# Editing a minibinder against a CHRD domain-containing protein

The target was a CHRD domain-containing protein from Nocardioides.

Target sequence: MTTKSLTTPSVAVAFTTALLLAGSGAAVTSSAADPAPARLVTVKTLQAQLGPGGDPDGSGEAHFRLIMSTSRVCANVEWSNIGTPDAAHIHKVKDGSIVVDLTGSVTGGKHCAHASKALITRLLDHPRRYYFNVHNATYPAGAIQGPLHH

Starting minibinder: SEFDKFLEEVAELFKKELEKLIGKVKKAQIFYDDPNPEGLRPVEIFFEVDYKGKIIQVYAETDVPKDASKEEALKILEKAYELAAKEMIKRIKQ

In silico complex, binder last:
């Protein structure tokens, strides 16, 4: 069964008539919570170049989306030569404490974590006070890492 | 994954649709995450346009139920596209 209606360009027009899908009948209805309506959001970005921490030949790059309105920090991470990651965090440089757990971004789980609006402000205002690292079984203290920056 | 490929196809579709309205679109991406405990997957649509040297970026967010069919997901994403496209057009006129 090949659906071709998914490729129609008709929805580009601001006055596009909604596609009528009424009459599907006995479809299994999703009874989960109703999805929020679409909305515009403001997103700020940071990045980190990841070099050797414990792993002398490891490298990577992380790109962060910081979303004040929903108190989220999201990461998309690329890495090389560190095998299979098992954790990833943003830490304060000063004392090494974890401020954001982004483990899902390197394990195939959630790419976003909660971050207070105050933390997001600090990350944006003083990104070099923080670093991002990626851990694996061989280097549980961190295989690769780098400071955050604009 | 199958959902990654679907969203890549949708992003390309939306990019071409927006280009019919405003010309070259520099970036079109759809970001998503795992469903929340309520079964809703957050999805963000992003467009970037260089209009006469001015870089304009628009993000729109919505939720897609984890068990939505491709048809149901597309309907939801089309509403987010329409909002983002309308905002992009508005900013180009300013």
């Amino acid at each position: 069964m090949t659906t071709k209606s998914l490729t129609t360009p008709s929805v580009a027009v601001a006055f596009t008539t909604a596609l009528l899908l009424a009459g599907s009948g006995a479809a299994v209805t999703s009874s989960a919570a109703d999805p929020a309506p679409a909305r515009l959001v403001t997103v700020k970005t940071l990045q980190a170049q990841l070099g050797p921490g414990g792993d002398p030949d490891g490298s990577g790059e992380a790109h962060f989306r910081l979303i004040m309105s929903t108190s989220r920090v999201c990461a998309n991470v690329e890495w090389s030569n560190i095998g299979t990651p098992d954790a990833a965090h943003i830490h304060k440089v000063k004392d090494g404490s974890i401020v954001v757990d982004l483990t899902g971004s390197v394990t195939g789980g959630k790419h976003c974590a909660h971050a207070s609006k105050a933390l997001i402000t600090r990350l944006l205002d003083h990104p070099r006070r923080y670093y991002f690292n990626v851990h694996n079984a061989t280097y549980p203290a961190g295989a690769i890492q780098g400071p955050l920056h604009h | 994954s199958e959902f990654d490929k679907f969203l890549e196809e949708v992003a390309e579709l939306f990019k071409k649709e927006l280009e019919k309205l405003i010309g070259k679109v520099k970036k079109a991406q759809i970001f998503y995450d795992d469903p929340n405990p309520e079964g809703l997957r957050p999805v963000e649509i992003f467009f970037e346009v260089d209009y006469k040297g001015k870089i304009i970026q628009v993000y729109a967010e919505t939720d897609v139920p984890k068990d939505a069919s491709k048809e149901e997901a597309l309907k939801i994403l089309e509403k987010a596209y329409e909002l983002a496209a309308k905002e992009m057009i508005k900013r180009i006129k300013q």

All structures and binding outcomes here were predicted by computer, and none was measured in an experiment.

## The binder's strands and their flanks

The first variant combined F31Y, P35Q and E87I, and was predicted to bind far more weakly than its parent, the starting design. In the parent, F31 on strand 1 lay against target R65, the loop residue P35 made a backbone hydrogen bond to target K110, and E87 on helix 2 touched target L40. The variant could not be placed reliably on the target, so its contacts offered no explanation.

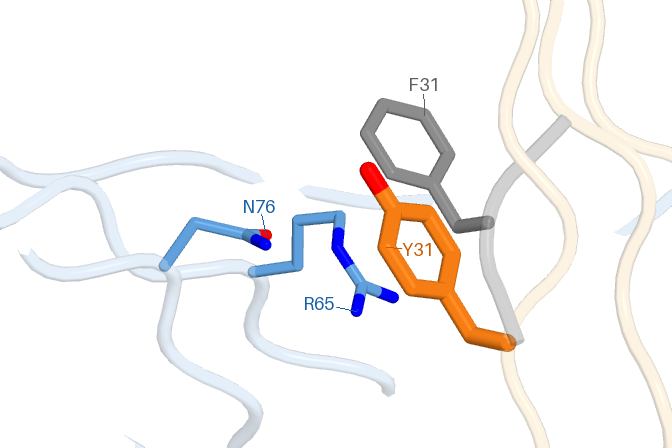
F31Y beside target R65 and N76, with the old side chain gray, the new one orange and target residues blue. Dashes in these pictures mark polar contacts in a single prediction; only those that persist from model to model count as bonds in the text.

V58H and E61M, both on strand 3, sent computed binding sharply down. V58 had only grazed target L40, but E61 had paired its backbone with target R39 and formed salt bridges to target R39 and R72. Methionine cannot replace that charge, which may have mattered, though no dependable complex emerged to show it.

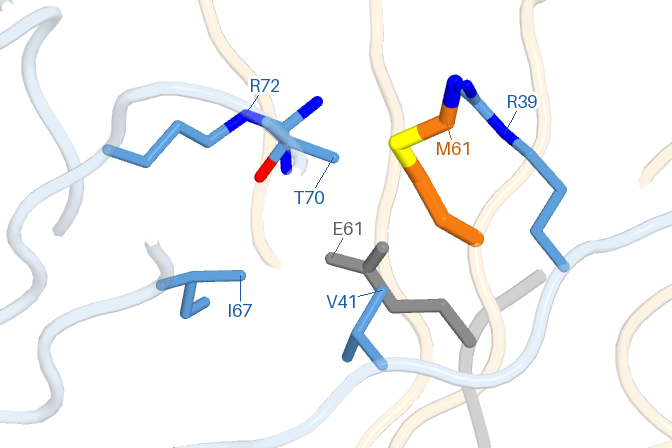
E61M among target R39, V41, I67, T70 and R72.

F31L, Y59H and L83Q together brought a large predicted loss. Besides F31's contact with target R65, the edits affected Y59 on strand 3, which covered target V41 and V43, and L83 on helix 2, which rested on target A38, R39 and L40. Smaller or more polar side chains may have suited these surfaces poorly, but the variant's placement was too uncertain to tell.

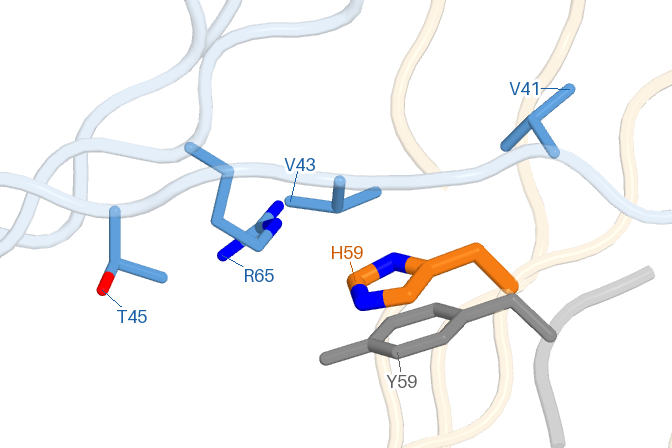
Y59H near target V41, V43, T45 and R65.

With E44R and Y59H, the modelled interaction got much weaker. On strand 2, E44 had formed salt bridges with target R65 and R72, whereas the arginine lay against target V41 and I67. H59 kept the tyrosine's contacts, while the binder shifted and its D33 let go of target H111. Positive charge near two target arginines was a plausible cause, although E44R was never tested alone.

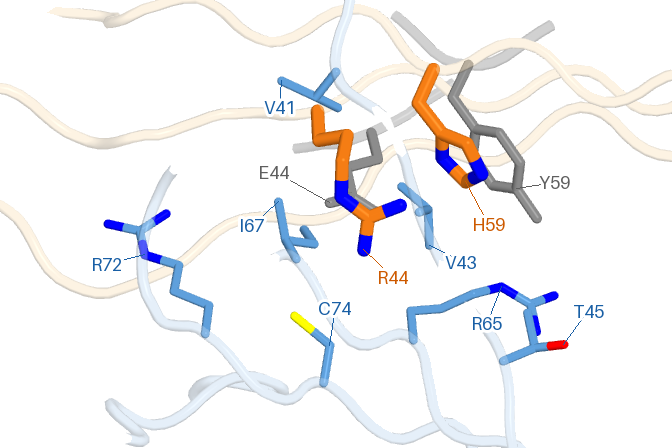
Y59H and E44R with target V41, V43, R65, I67 and R72.

Three edits on helix 2, K70E, E78A and A80S, left computed binding about level. The binder moved and A78 met target F15, but position 70 still had no lasting partner, and S80 only brushed target A38, as the alanine had. The edits were not kept.

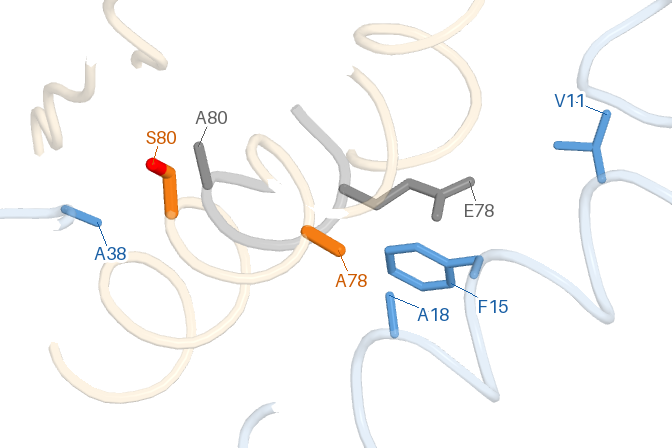
E78A and A80S with target V11, F15, A18 and A38.

The combination of N36Y, L40V and Y59N was predicted to be very damaging. Loop position 36 remained at the fringe, and the shorter V40 on strand 2 kept target P35 but lost target A33. N59 preserved the backbone bond to target V41 and still touched target V41 and V43, though a small amide probably covers valines less well than a ring. The binder also shifted, breaking its E44 salt bridge to target R72.

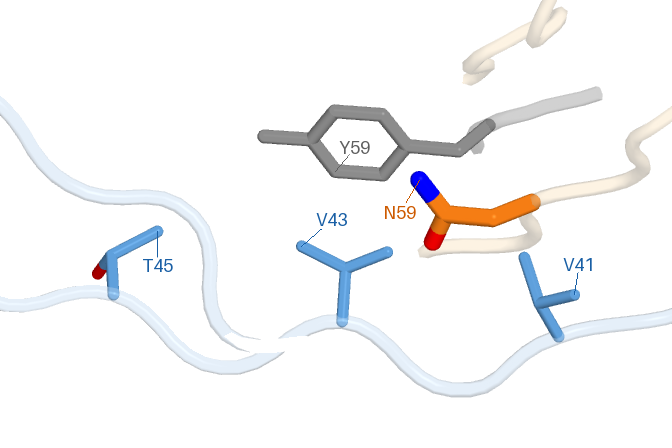
Y59N beside target V41, V43 and T45.

K75E and E78Y made little difference to predicted binding. Neither helix 2 position held a consistent target contact before or after, despite some movement of the binder. The starting design remained the parent.

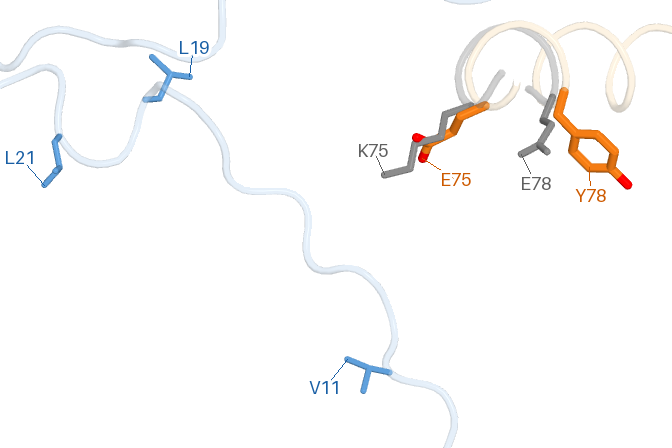
E78Y and K75E with target V11, L19 and L21.

## Around the target's arginines

The variant carrying F31Y and E61Q was predicted to bind more weakly. Y31 still lay against target R65. Q61 kept the backbone pairing with target R39 and added a hydrogen bond to it, but the neutral amide gave up the salt bridges to target R39 and R72. Binder E44 lost its bridge to target R72 too, suggesting that charge pairing mattered in this arrangement.

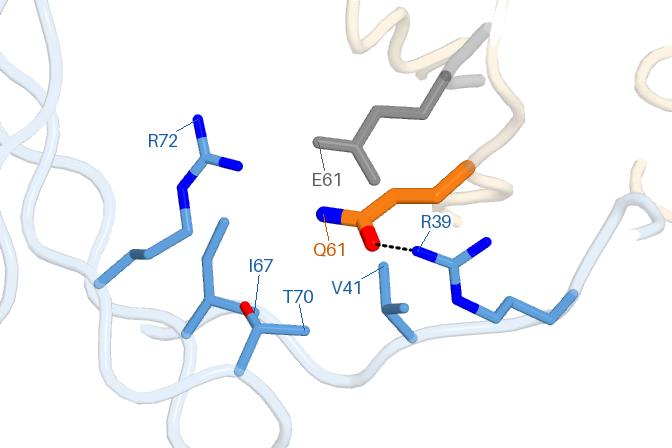
E61Q with target R39, V41, I67, T70 and R72.

Computed binding went down with L21I and E44S. On helix 1, I21 gained only glancing contact with target L6 and A12. S44 hardly reached target R72, and binder E61 slipped off target V41. The likely cost was losing the glutamate's salt bridges to target R65 and R72 with little in their place.

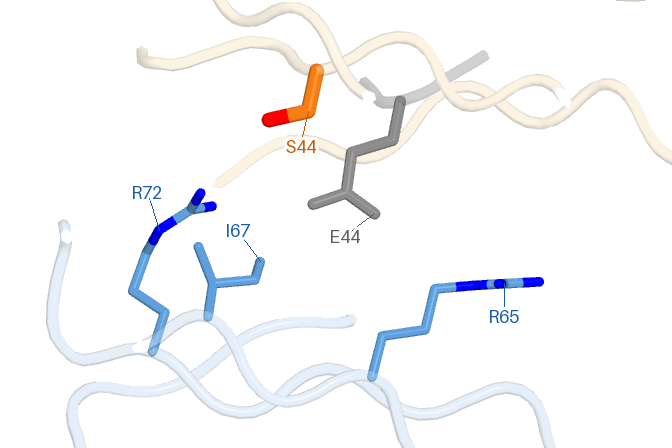
E44S near target R65, I67 and R72.

## The helices and the target's N-terminal stretch

L13Q and E17L were predicted to be tolerated, with no clear change either way. The binder shifted, but these helix 1 positions had no stable target partner in either design, which probably explained their indifference to polarity. Neither edit was carried forward.

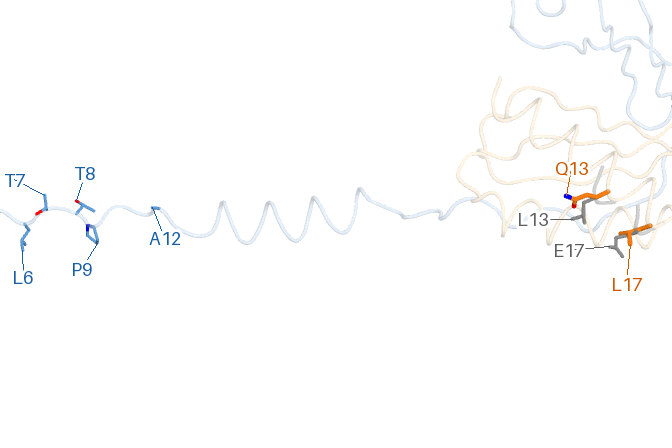
E17L and L13Q with target L6, T7, T8, P9 and A12.

Y81F, L83W and A84Y, all on helix 2, weakened the modelled interaction. Position 81 moved from target V11 to F15, and position 84 lost its faint contact with target L40. The bulky W83 kept the leucine's partners and added target A36 and P37. On strand 1, F31 gained target N76 and H111, but D33 lost target K110 and H111. The extra bulk may have displaced the binder more than it improved the fit.

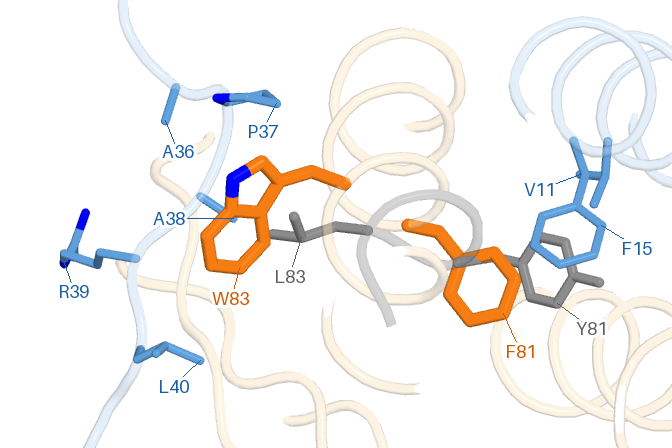
L83W and Y81F with target V11, F15 and A36 through L40.

D63V with E78W gave a predicted loss. D63 on strand 3 had touched target P35 and hydrogen-bonded to the backbone of target A36. Valine's side chain cannot make that bond, and it only skimmed that alanine. Since position 78 stayed free of lasting contacts, D63V was the likelier cause.

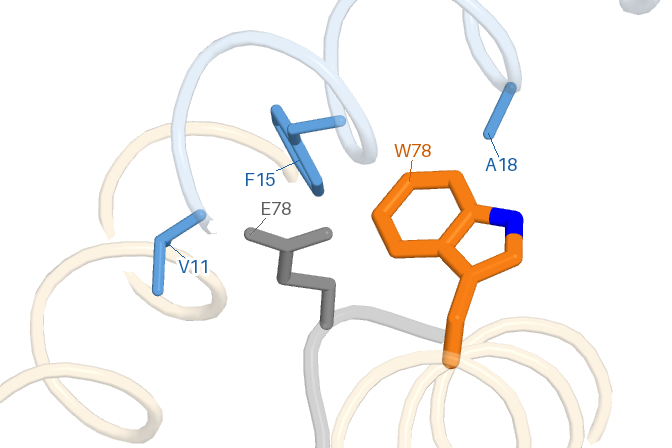
E78W with target V11, F15 and A18.

## The sheet face and the edge of strand 1

With Q29E and E44L, the design was predicted to bind far more tightly, and it became the new parent. Position 44 traded its salt bridges for nonpolar contact with target I67 and C74. On strand 1, the previously unengaged position 29 now hydrogen-bonded to target N76 and leaned on target K110.

The binder also resettled: its D4 reached target G108 and G109, its D33 left target K110 and H111, and its K27 came near the like-charged target R65. Leucine may have supplied hydrophobic packing that serine could not, without arginine's charge, but the two edits were not tested separately.

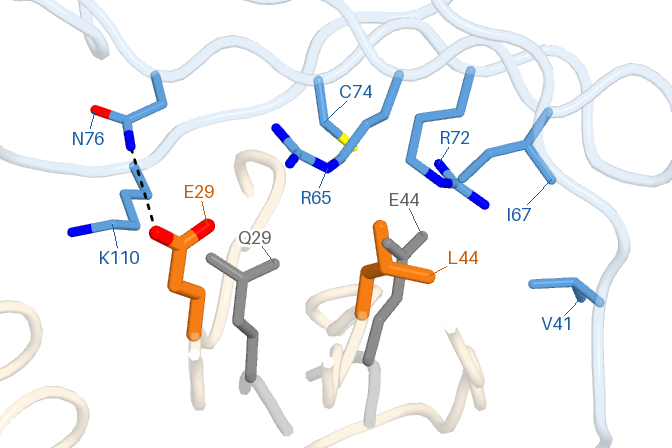
E44L and Q29E with target R65, I67, R72, C74, N76 and K110.

Adding Y32F, E38D and E71R to this parent lowered computed binding. F32 on strand 1 kept the backbone pairing with target K110 and C112 and still lay against target H111, but lost the tyrosine's hydrogen bond to that histidine. Binder D4 also lost its bond to target G109. Positions 38 and 71 had been marginal contacts, so the missing hydrogen bonds seemed the better explanation.

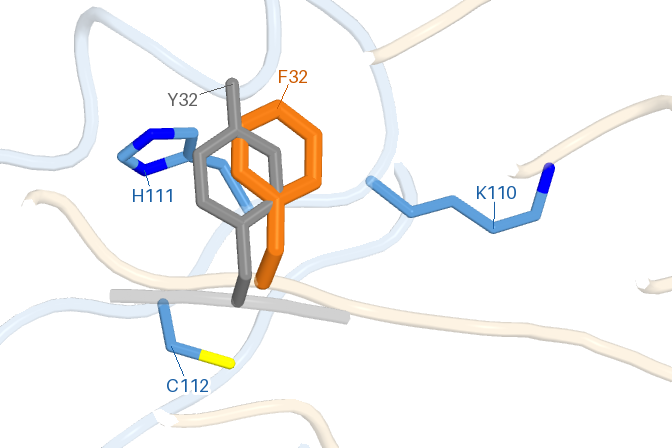
Y32F beside target K110, H111 and C112.

Y32H, F46Q and E61A produced a predicted gain, and all three passed into the parent. H32 retained the backbone pairing and hydrogen-bonded to target H111. On strand 2, Q46 hydrogen-bonded to target R65, which the phenylalanine had simply rested against. A61 surrendered a hydrogen bond to target T70 and the salt bridge to target R72, but kept its backbone bond to target R39 and its contact with target V41.

Meanwhile, binder E29 exchanged its bond to target N76 for a salt bridge with target R65, which binder L44 now touched too. A better fit around this arginine may have outweighed the losses, which included hydrogen bonds from binder D4 and D34.

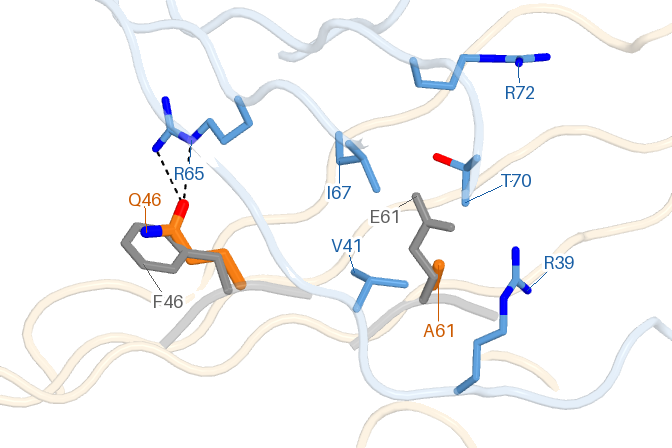
E61A and F46Q with target R39, V41, R65, T70 and R72.

D34K, L44I and A61Q left the modelled interaction essentially unchanged and were not adopted. Loop position 34 lost a faint contact with target H111, and I44 kept target I67 but not R65 or C74. Q61 held the backbone bond to target R39 and swapped contact with target V41 for a hydrogen bond to target T70, while binder E29 regained target N76. These changes may have cancelled out.

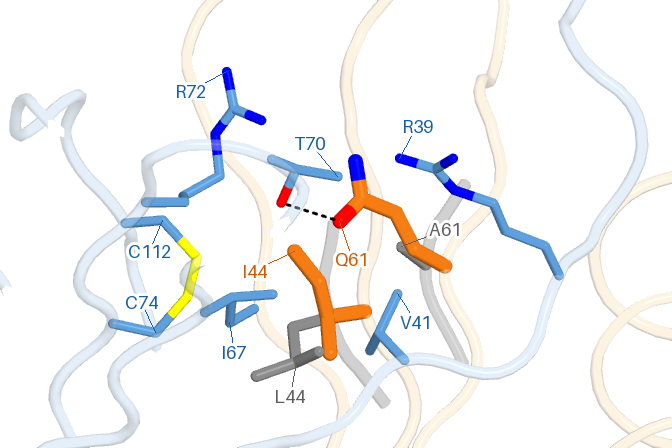
A61Q and L44I with target R39, V41, I67, T70 and C74.

## The whole interface

The best design carried Q29E, Y32H, E44L, F46Q and E61A, and was predicted to bind far more tightly than the start.

Final minibinder: SEFDKFLEEVAELFKKELEKLIGKVKKAEIFHDDPNPEGLRPVLIQFEVDYKGKIIQVYAATDVPKDASKEEALKILEKAYELAAKEMIKRIKQ

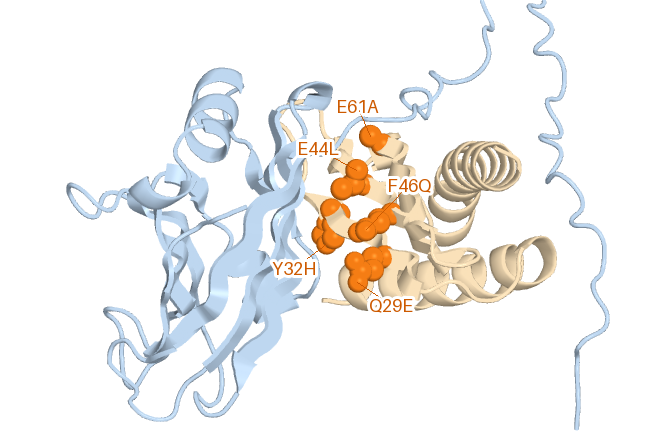
The final complex, with the target pale blue, the binder pale orange and side chains that differ from the start as orange spheres.

The predictions favored a binder sheet paired to the target's backbone at both edges: position 32 with target K110 and C112, and positions 59 and 61 with target V41 and R39. Between them, they favored an aliphatic side chain at 44 against target I67, with an acid at 29 and an amide at 46 around target R65. Position 32 appeared to prefer a ring capable of hydrogen bonding. Variants removing the charge at 61 fared poorly in the starting arrangement, but alanine and glutamine were both accommodated once E29 and L44 were present.

The predictions also favored keeping the binder's aromatic F31 and Y59, aspartate at 63 and leucine at 83. They argued against arginine or serine at 44 and smaller polar residues at 59, and showed no benefit from editing helix positions with little target contact. Because every variant combined edits, these preferences remain inferences.